# Nanobody binding to a Methylophaga PilZ domain protein

The site on this PilZ domain-containing protein from Methylophaga mixes aromatic and aliphatic side chains with serines, charged groups and exposed loop backbone. A binder has to cover the nonpolar surface while compensating nearby polar groups for the water they lose. The binder here is a nanobody. All structures and binding effects are model predictions, and experiments might show something different.

Target sequence: MTGQDYEEKRDFFRMRVNGPVNIKRQDQAEFFHAEGLDLSASGLSLISDETVIEGEILQISIKSHNPELADFVAEAEVVRVQPLDEHPGKFNISVKFTTIY

Starting nanobody: DVQLVESGGGLVQAGGSLRLSCAASGFTFSKANMYWGRQAPGKGREWVSGIAFVLNMTAYASSVKGRFTISRDNAKNTLYLQMNNLKPEDTALYYCARELVGNFGGGTITIDHWGQGTQVTVSS

Numbering runs sequentially along each chain and follows no antibody scheme. Residues belong to the nanobody unless marked as the target's. Each variant is made from, and compared with, the reference: the best design so far, initially the starting nanobody.

Variant 1. G107D leaves predicted binding about the same. The CDR3 glycine only grazes target R10, R14 and D38, and the aspartate finds no lasting partner despite the arginines nearby. The nanobody shifts: Y35 and A59 leave target F13, while N33 reaches target M15 and W47 reaches target F12. Gains and losses may roughly cancel, and the reference is unchanged.

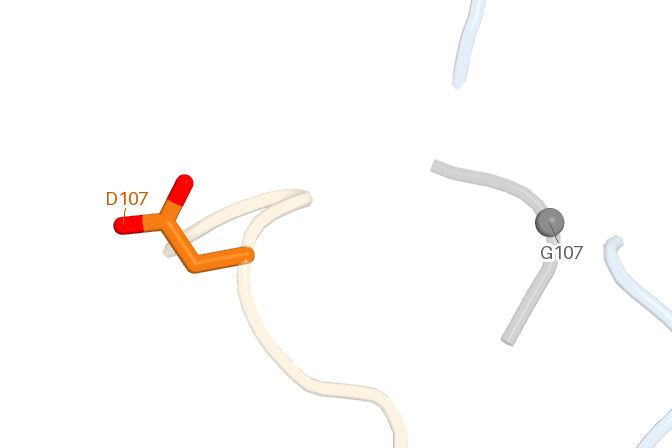
G107D, with the old binder laid onto the new pose, has its old side chain in gray and its new one in orange; target residues, blue in close-ups, are too distant to be drawn here. Each close-up shows one of several predicted models, with close polar atoms joined by dashes; the description keeps to bonds found in a majority of the models.

Variant 2. With M57L, predicted affinity is essentially unchanged. The CDR2 methionine lies against target V17 and L39, whereas leucine holds only V17. Another nonpolar side chain seems to serve about as well even without target L39, but the replacement is not kept.

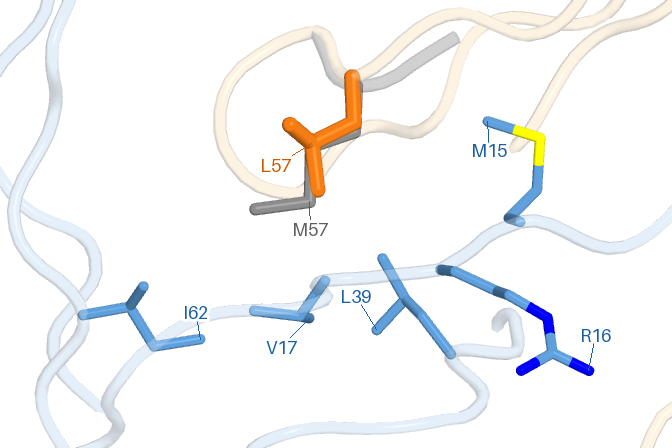
M57L is shown with target M15, R16, V17, L39 and I62.

Variant 3. G50Y/G107T makes predicted binding much weaker. G50 in CDR2 sits at the edge of contact with target F13 and M15, as G107 does with target R10, R14 and D38. The variant cannot be placed reliably on the target. A tyrosine ring may be too large for the space beside G50, but neither replacement is tested alone.

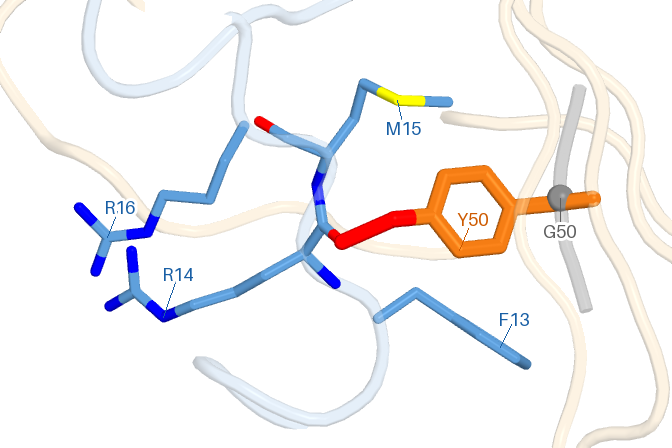
G50Y is shown with target F13, R14, M15 and R16.

Variant 4. For N56W/G102Q, predicted affinity is lower. Tryptophan meets target L69, as the asparagine does, and finds nothing more. In CDR3, the backbone hydrogen bond from G102 to target S42 disappears with glutamine, along with those from E99 to target A41 and from N103 to target S40. Disruption of this polar network is a plausible cause, although the tryptophan may contribute.

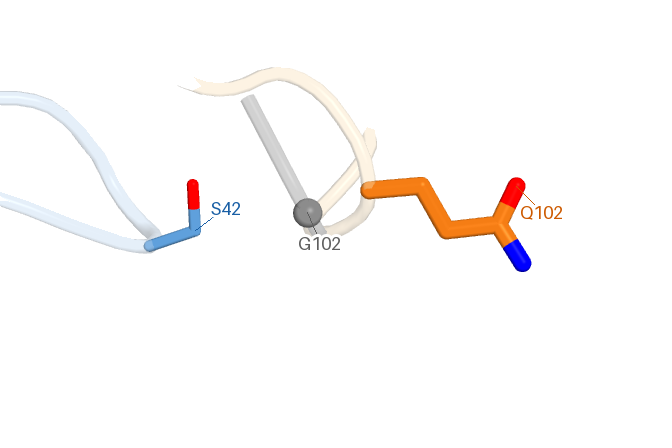
G102Q is shown with target S42.

Variant 5. K31R gives stronger predicted binding. The CDR1 lysine has no stable partner, while arginine rests against target I100. Its longer reach and flat guanidinium group may let it cover that nonpolar side chain. Elsewhere, F104 gains target S94 and the R45 backbone bonds to target R10, although N103 loses its bond to target S40. This variant becomes the reference.

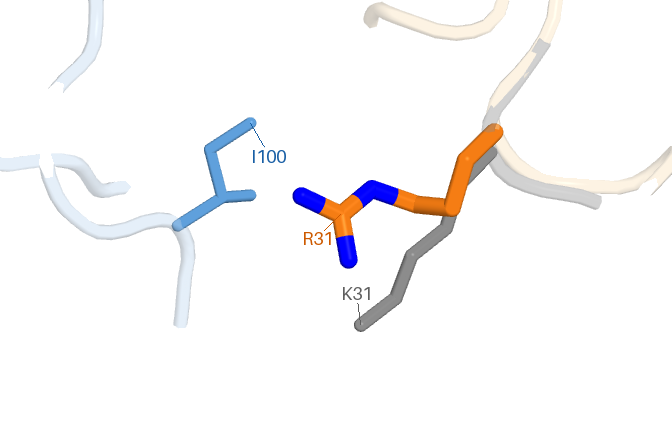
K31R is shown with target I100.

Variant 6. Predicted affinity is far lower with L55N/G107D. In the reference, L55 of CDR2 nestles among target I62, S64, D71 and F72, and the G107 backbone now hydrogen-bonds to target D38. No dependable complex emerges for the variant. Since G107D alone changes little in the starting design, suspicion falls on placing a polar amide against target I62 and F72.

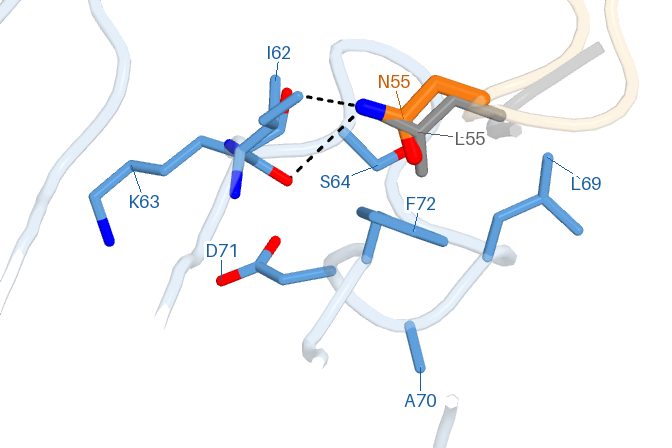
L55N is shown with target residues including I62, S64, D71 and F72.

Variant 7. L55G leads to much weaker predicted binding. Glycine removes the side chain that fills the space among target I62, S64, D71 and F72, and the nanobody's placement becomes uncertain. This single replacement shows that the prediction depends heavily on L55, probably as a hydrophobic anchor, though added loop flexibility could also matter.

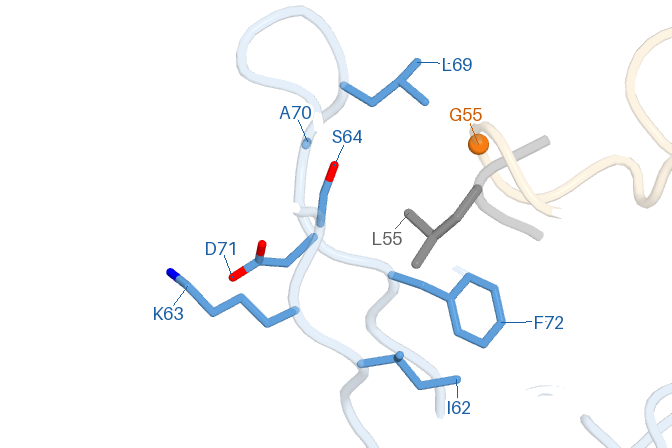
L55G, laid onto the earlier design's pose, is shown with target residues including I62, S64, D71 and F72.

Variant 8. V54I lowers predicted affinity. Both side chains meet target L39, F72 and F97, so the extra carbon brings no new partner. Neighboring F53 loses target F97 and E99 loses its packing against target A41, despite some gains elsewhere. Valine may already fill this hydrophobic recess, leaving isoleucine to nudge its surroundings aside.

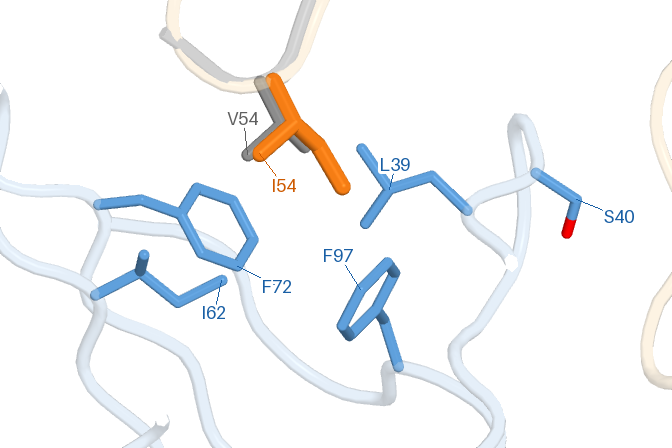
V54I is shown with target L39, S40, I62, F72 and F97.

Variant 9. With M57I, predicted affinity is higher. Isoleucine retains the methionine's contacts with target V17 and L39 and adds target M15 and R16, while N103 gains a backbone hydrogen bond to target S42. Because leucine brings no benefit here, shape probably matters beyond hydrophobicity: branching next to the backbone may suit this target loop. M57I joins K31R in the reference.

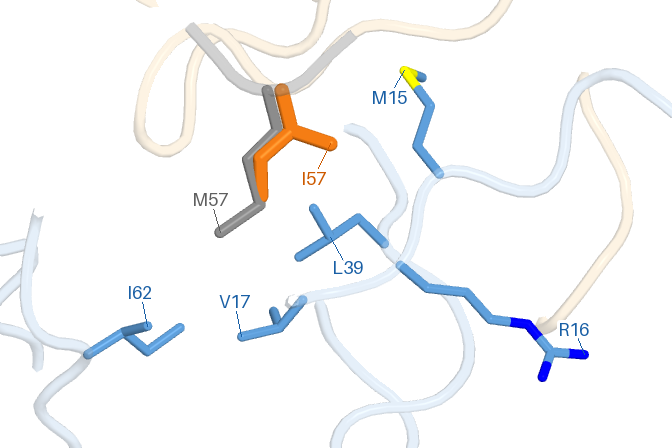
M57I is shown with target M15, R16, V17, L39 and I62.

Variant 10. F53Y weakens predicted binding. The CDR2 phenylalanine touches target A41, F97 and I100. Tyrosine adds a hydrogen bond to the backbone of target A41, but both it and V54 lose target F97, and N103 loses a bond to target S42. Accommodating the hydroxyl appears to cost more than its new bond returns.

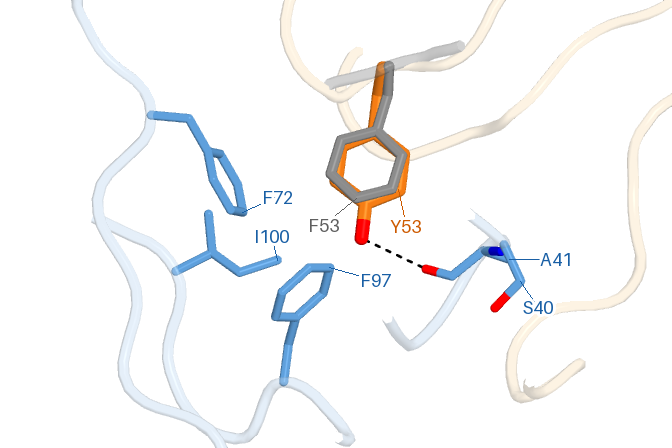
F53Y is shown with target S40, A41, F72, F97 and I100.

Variant 11. V54F/T110D has far lower predicted affinity. Phenylalanine keeps target L39 and F72 but loses the valine's contact with target F97, and F104 comes away from target V79. Position 110 in CDR3 stays peripheral, skimming target G3 before and target R10 after. Crowding at position 54 would agree with V54I, but a cost from the new charge cannot be excluded.

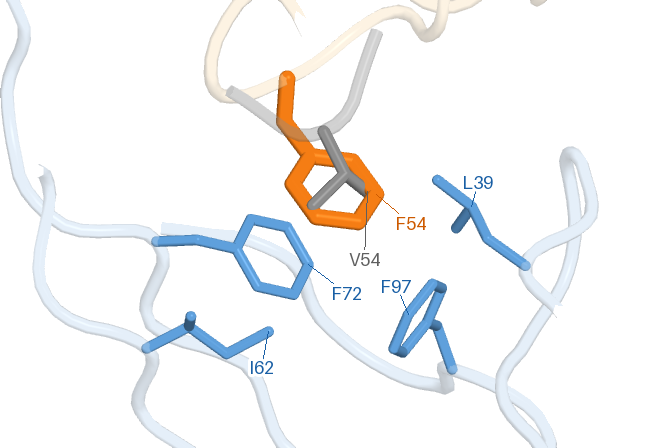
V54F is shown with target L39, I62, F72 and F97.

Variant 12. Predicted binding is much weaker for Y35D/T110N. The Y35 ring in CDR1 lies against target F13 and M15, whereas T110 scarcely reaches target G3. The variant has no trustworthy bound arrangement. Exchanging a ring for a short carboxylate beside nonpolar residues is the likelier problem, although the pair does not isolate it.

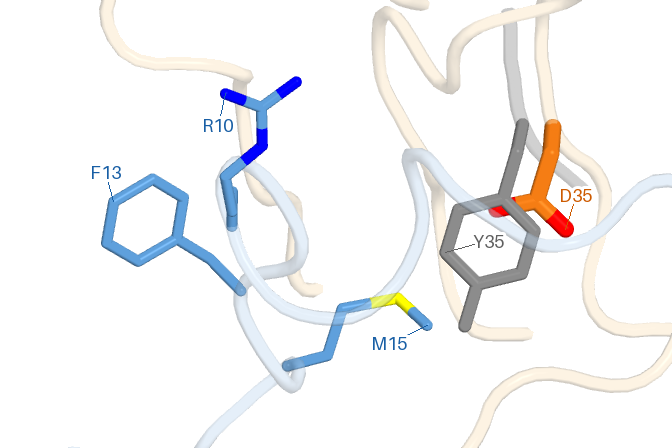
Y35D is shown with target R10, F13 and M15.

Variant 13. I109L results in lower predicted affinity. The CDR3 isoleucine leans on target F13, but leucine contacts target F12 instead. The two side chains are equal in size, so the different branching probably matters, leaving target F13 less well covered.

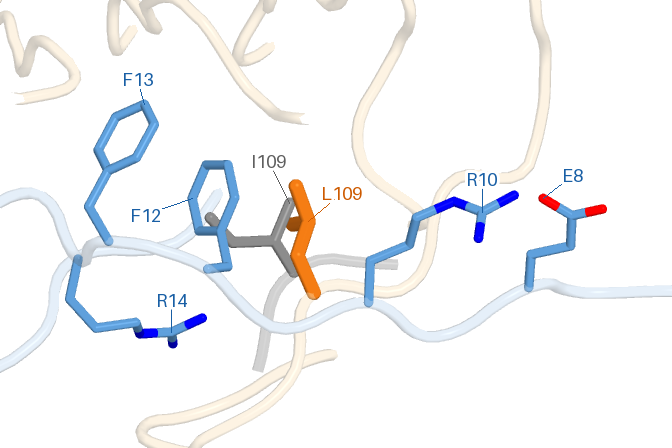
I109L is shown with target E8, R10, F12, F13 and R14.

Variant 14. N56E/V101P strengthens predicted binding. Glutamate keeps the asparagine's contact with target L69. In CDR3, valine brushes target A41 and proline brushes target A41 and S42, while F53 in CDR2 loses target F97. These contacts do not explain the gain. Proline might stiffen the loop in a useful shape, but neither replacement can be credited separately. Both enter the reference.

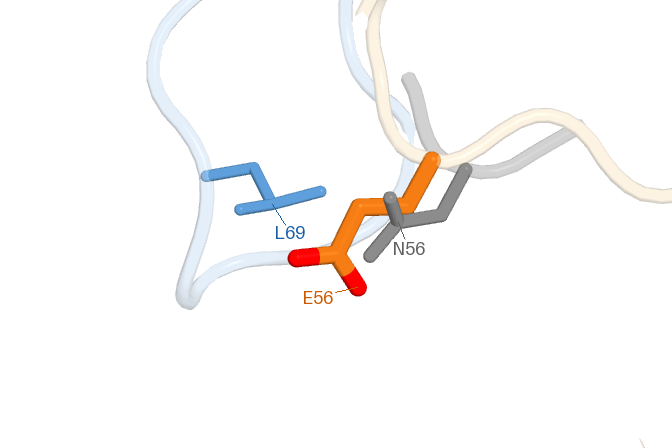
N56E is shown with target L69.

Variant 15. With Y35H, predicted binding is weaker. Histidine makes only glancing contact with target F13 and M15, which tyrosine covers. The nanobody shifts, and G102 and N103 lose backbone hydrogen bonds to target S42. The larger, less polar tyrosine ring may therefore help position CDR3 as well as bury target surface.

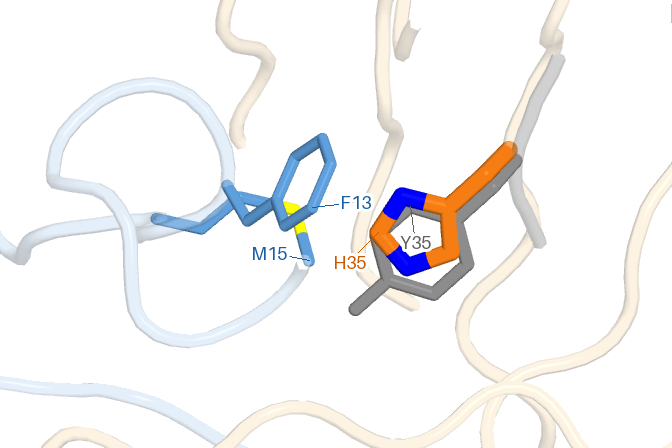
Y35H is shown with target F13 and M15.

Variant 16. E56D/I57G sharply lowers predicted affinity. The replacements shorten the side chain beside target L69 and remove the one resting on target V17 and L39. The resulting complex is too uncertain for its contacts to be read. Methionine, leucine and isoleucine are all tolerated at position 57, so lost nonpolar bulk is a reasonable explanation, with the share of E56D unknown.

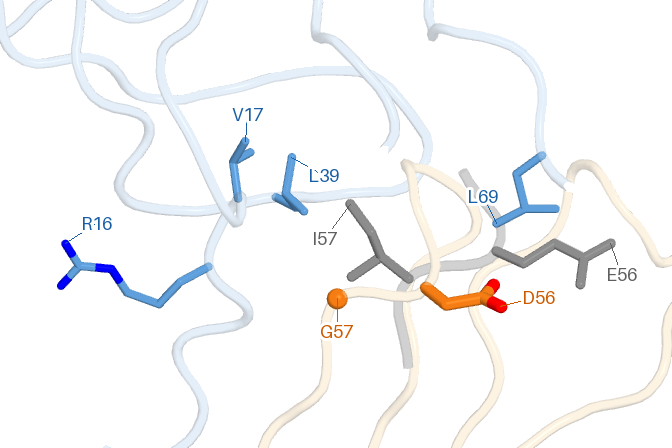
I57G and E56D are shown with target R16, V17, L39 and L69.

Variant 17. Predicted affinity is lower for N33D/V54I. N33 in CDR1 hardly meets target S40 and A41, while aspartate contacts target M15 and A41 and hydrogen-bonds to the latter's backbone. However, E99 loses its own bond and packing there, and R31 leaves target I100. Position 54 keeps the same partners. V54I is already unfavorable alone, and D33 seems to take over an existing interaction without making up the loss.

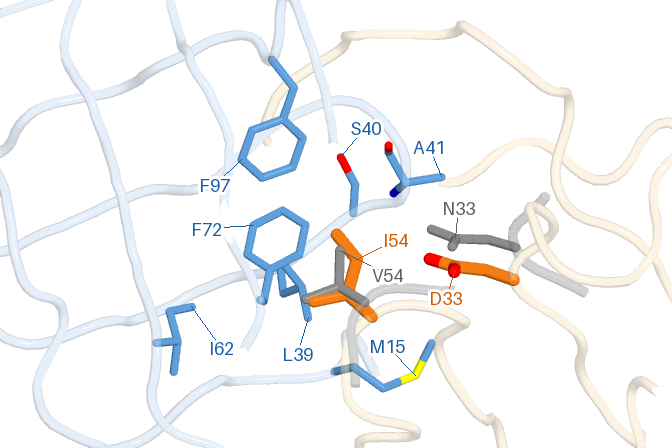
V54I and N33D are shown with target residues including M15, L39, A41, F72 and F97.

Variant 18. Y35P/P101L yields far weaker predicted binding. Proline at 35 gives up the tyrosine's hold on target F13 and M15, while position 101 remains at the fringe of target A41 and S42. The nanobody moves, and N103 loses its backbone bonds to target S42. The resemblance to Y35H points toward the missing ring, though either replacement could alter backbone shape.

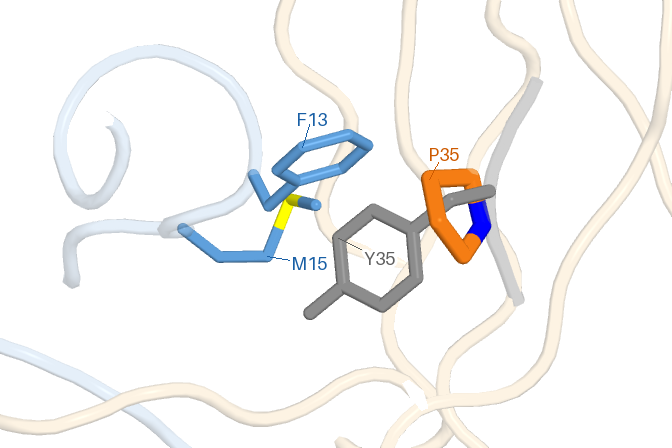
Y35P is shown with target F13 and M15.

Variant 19. T108Y makes little difference to predicted affinity. Neither threonine nor tyrosine engages the target consistently from this CDR3 position, so the added ring apparently has nothing to bury. The replacement is not kept.

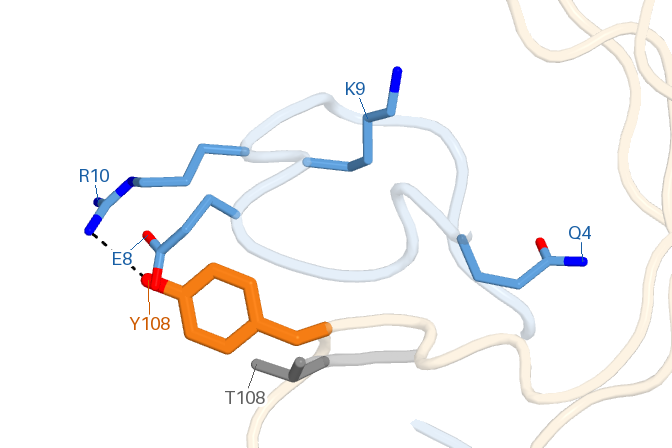
T108Y is shown with target Q4, E8, K9 and R10.

The best design overall is variant 14, which carries K31R/N56E/M57I/V101P. Its predicted binding is much stronger than that of the starting nanobody, and its interface is modelled with confidence.

Final nanobody: DVQLVESGGGLVQAGGSLRLSCAASGFTFSRANMYWGRQAPGKGREWVSGIAFVLEITAYASSVKGRFTISRDNAKNTLYLQMNNLKPEDTALYYCARELPGNFGGGTITIDHWGQGTQVTVSS

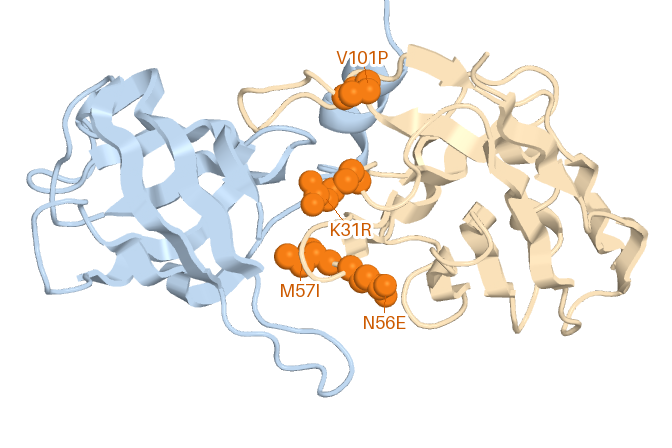
The final complex is shown with the target in pale blue, the nanobody in pale orange and side chains that differ from the start as orange spheres.

The predictions favor closely fitted nonpolar side chains in CDR2: leucine at 55 against target I62 and F72, valine at 54 against target L39, F72 and F97, and isoleucine at 57 against target V17 and L39. Beside target I100, they prefer phenylalanine to tyrosine at 53 and arginine to lysine at 31. A second patch, around target F13 and M15, is best served by tyrosine at 35, with I109, W47 and A59 also covering target F13.

CDR3 supplies the polar fit. E99 bonds to the backbone of target A41, and the backbones of G102, N103 and G107 between them engage target D38, S40 and S42. F104, never varied, lies against target strand residues including V79 and K96. Glutamate at 56 and proline at 101 are favored as a pair.

The predictions argue against enlarging position 54, shrinking the ring at 35 or removing the side chain at 55. Paired replacements also suggest caution about glycine at 57 and added bulk at G50 or G102. A new hydrogen bond is not expected to strengthen binding when it displaces packing or bonds already in place.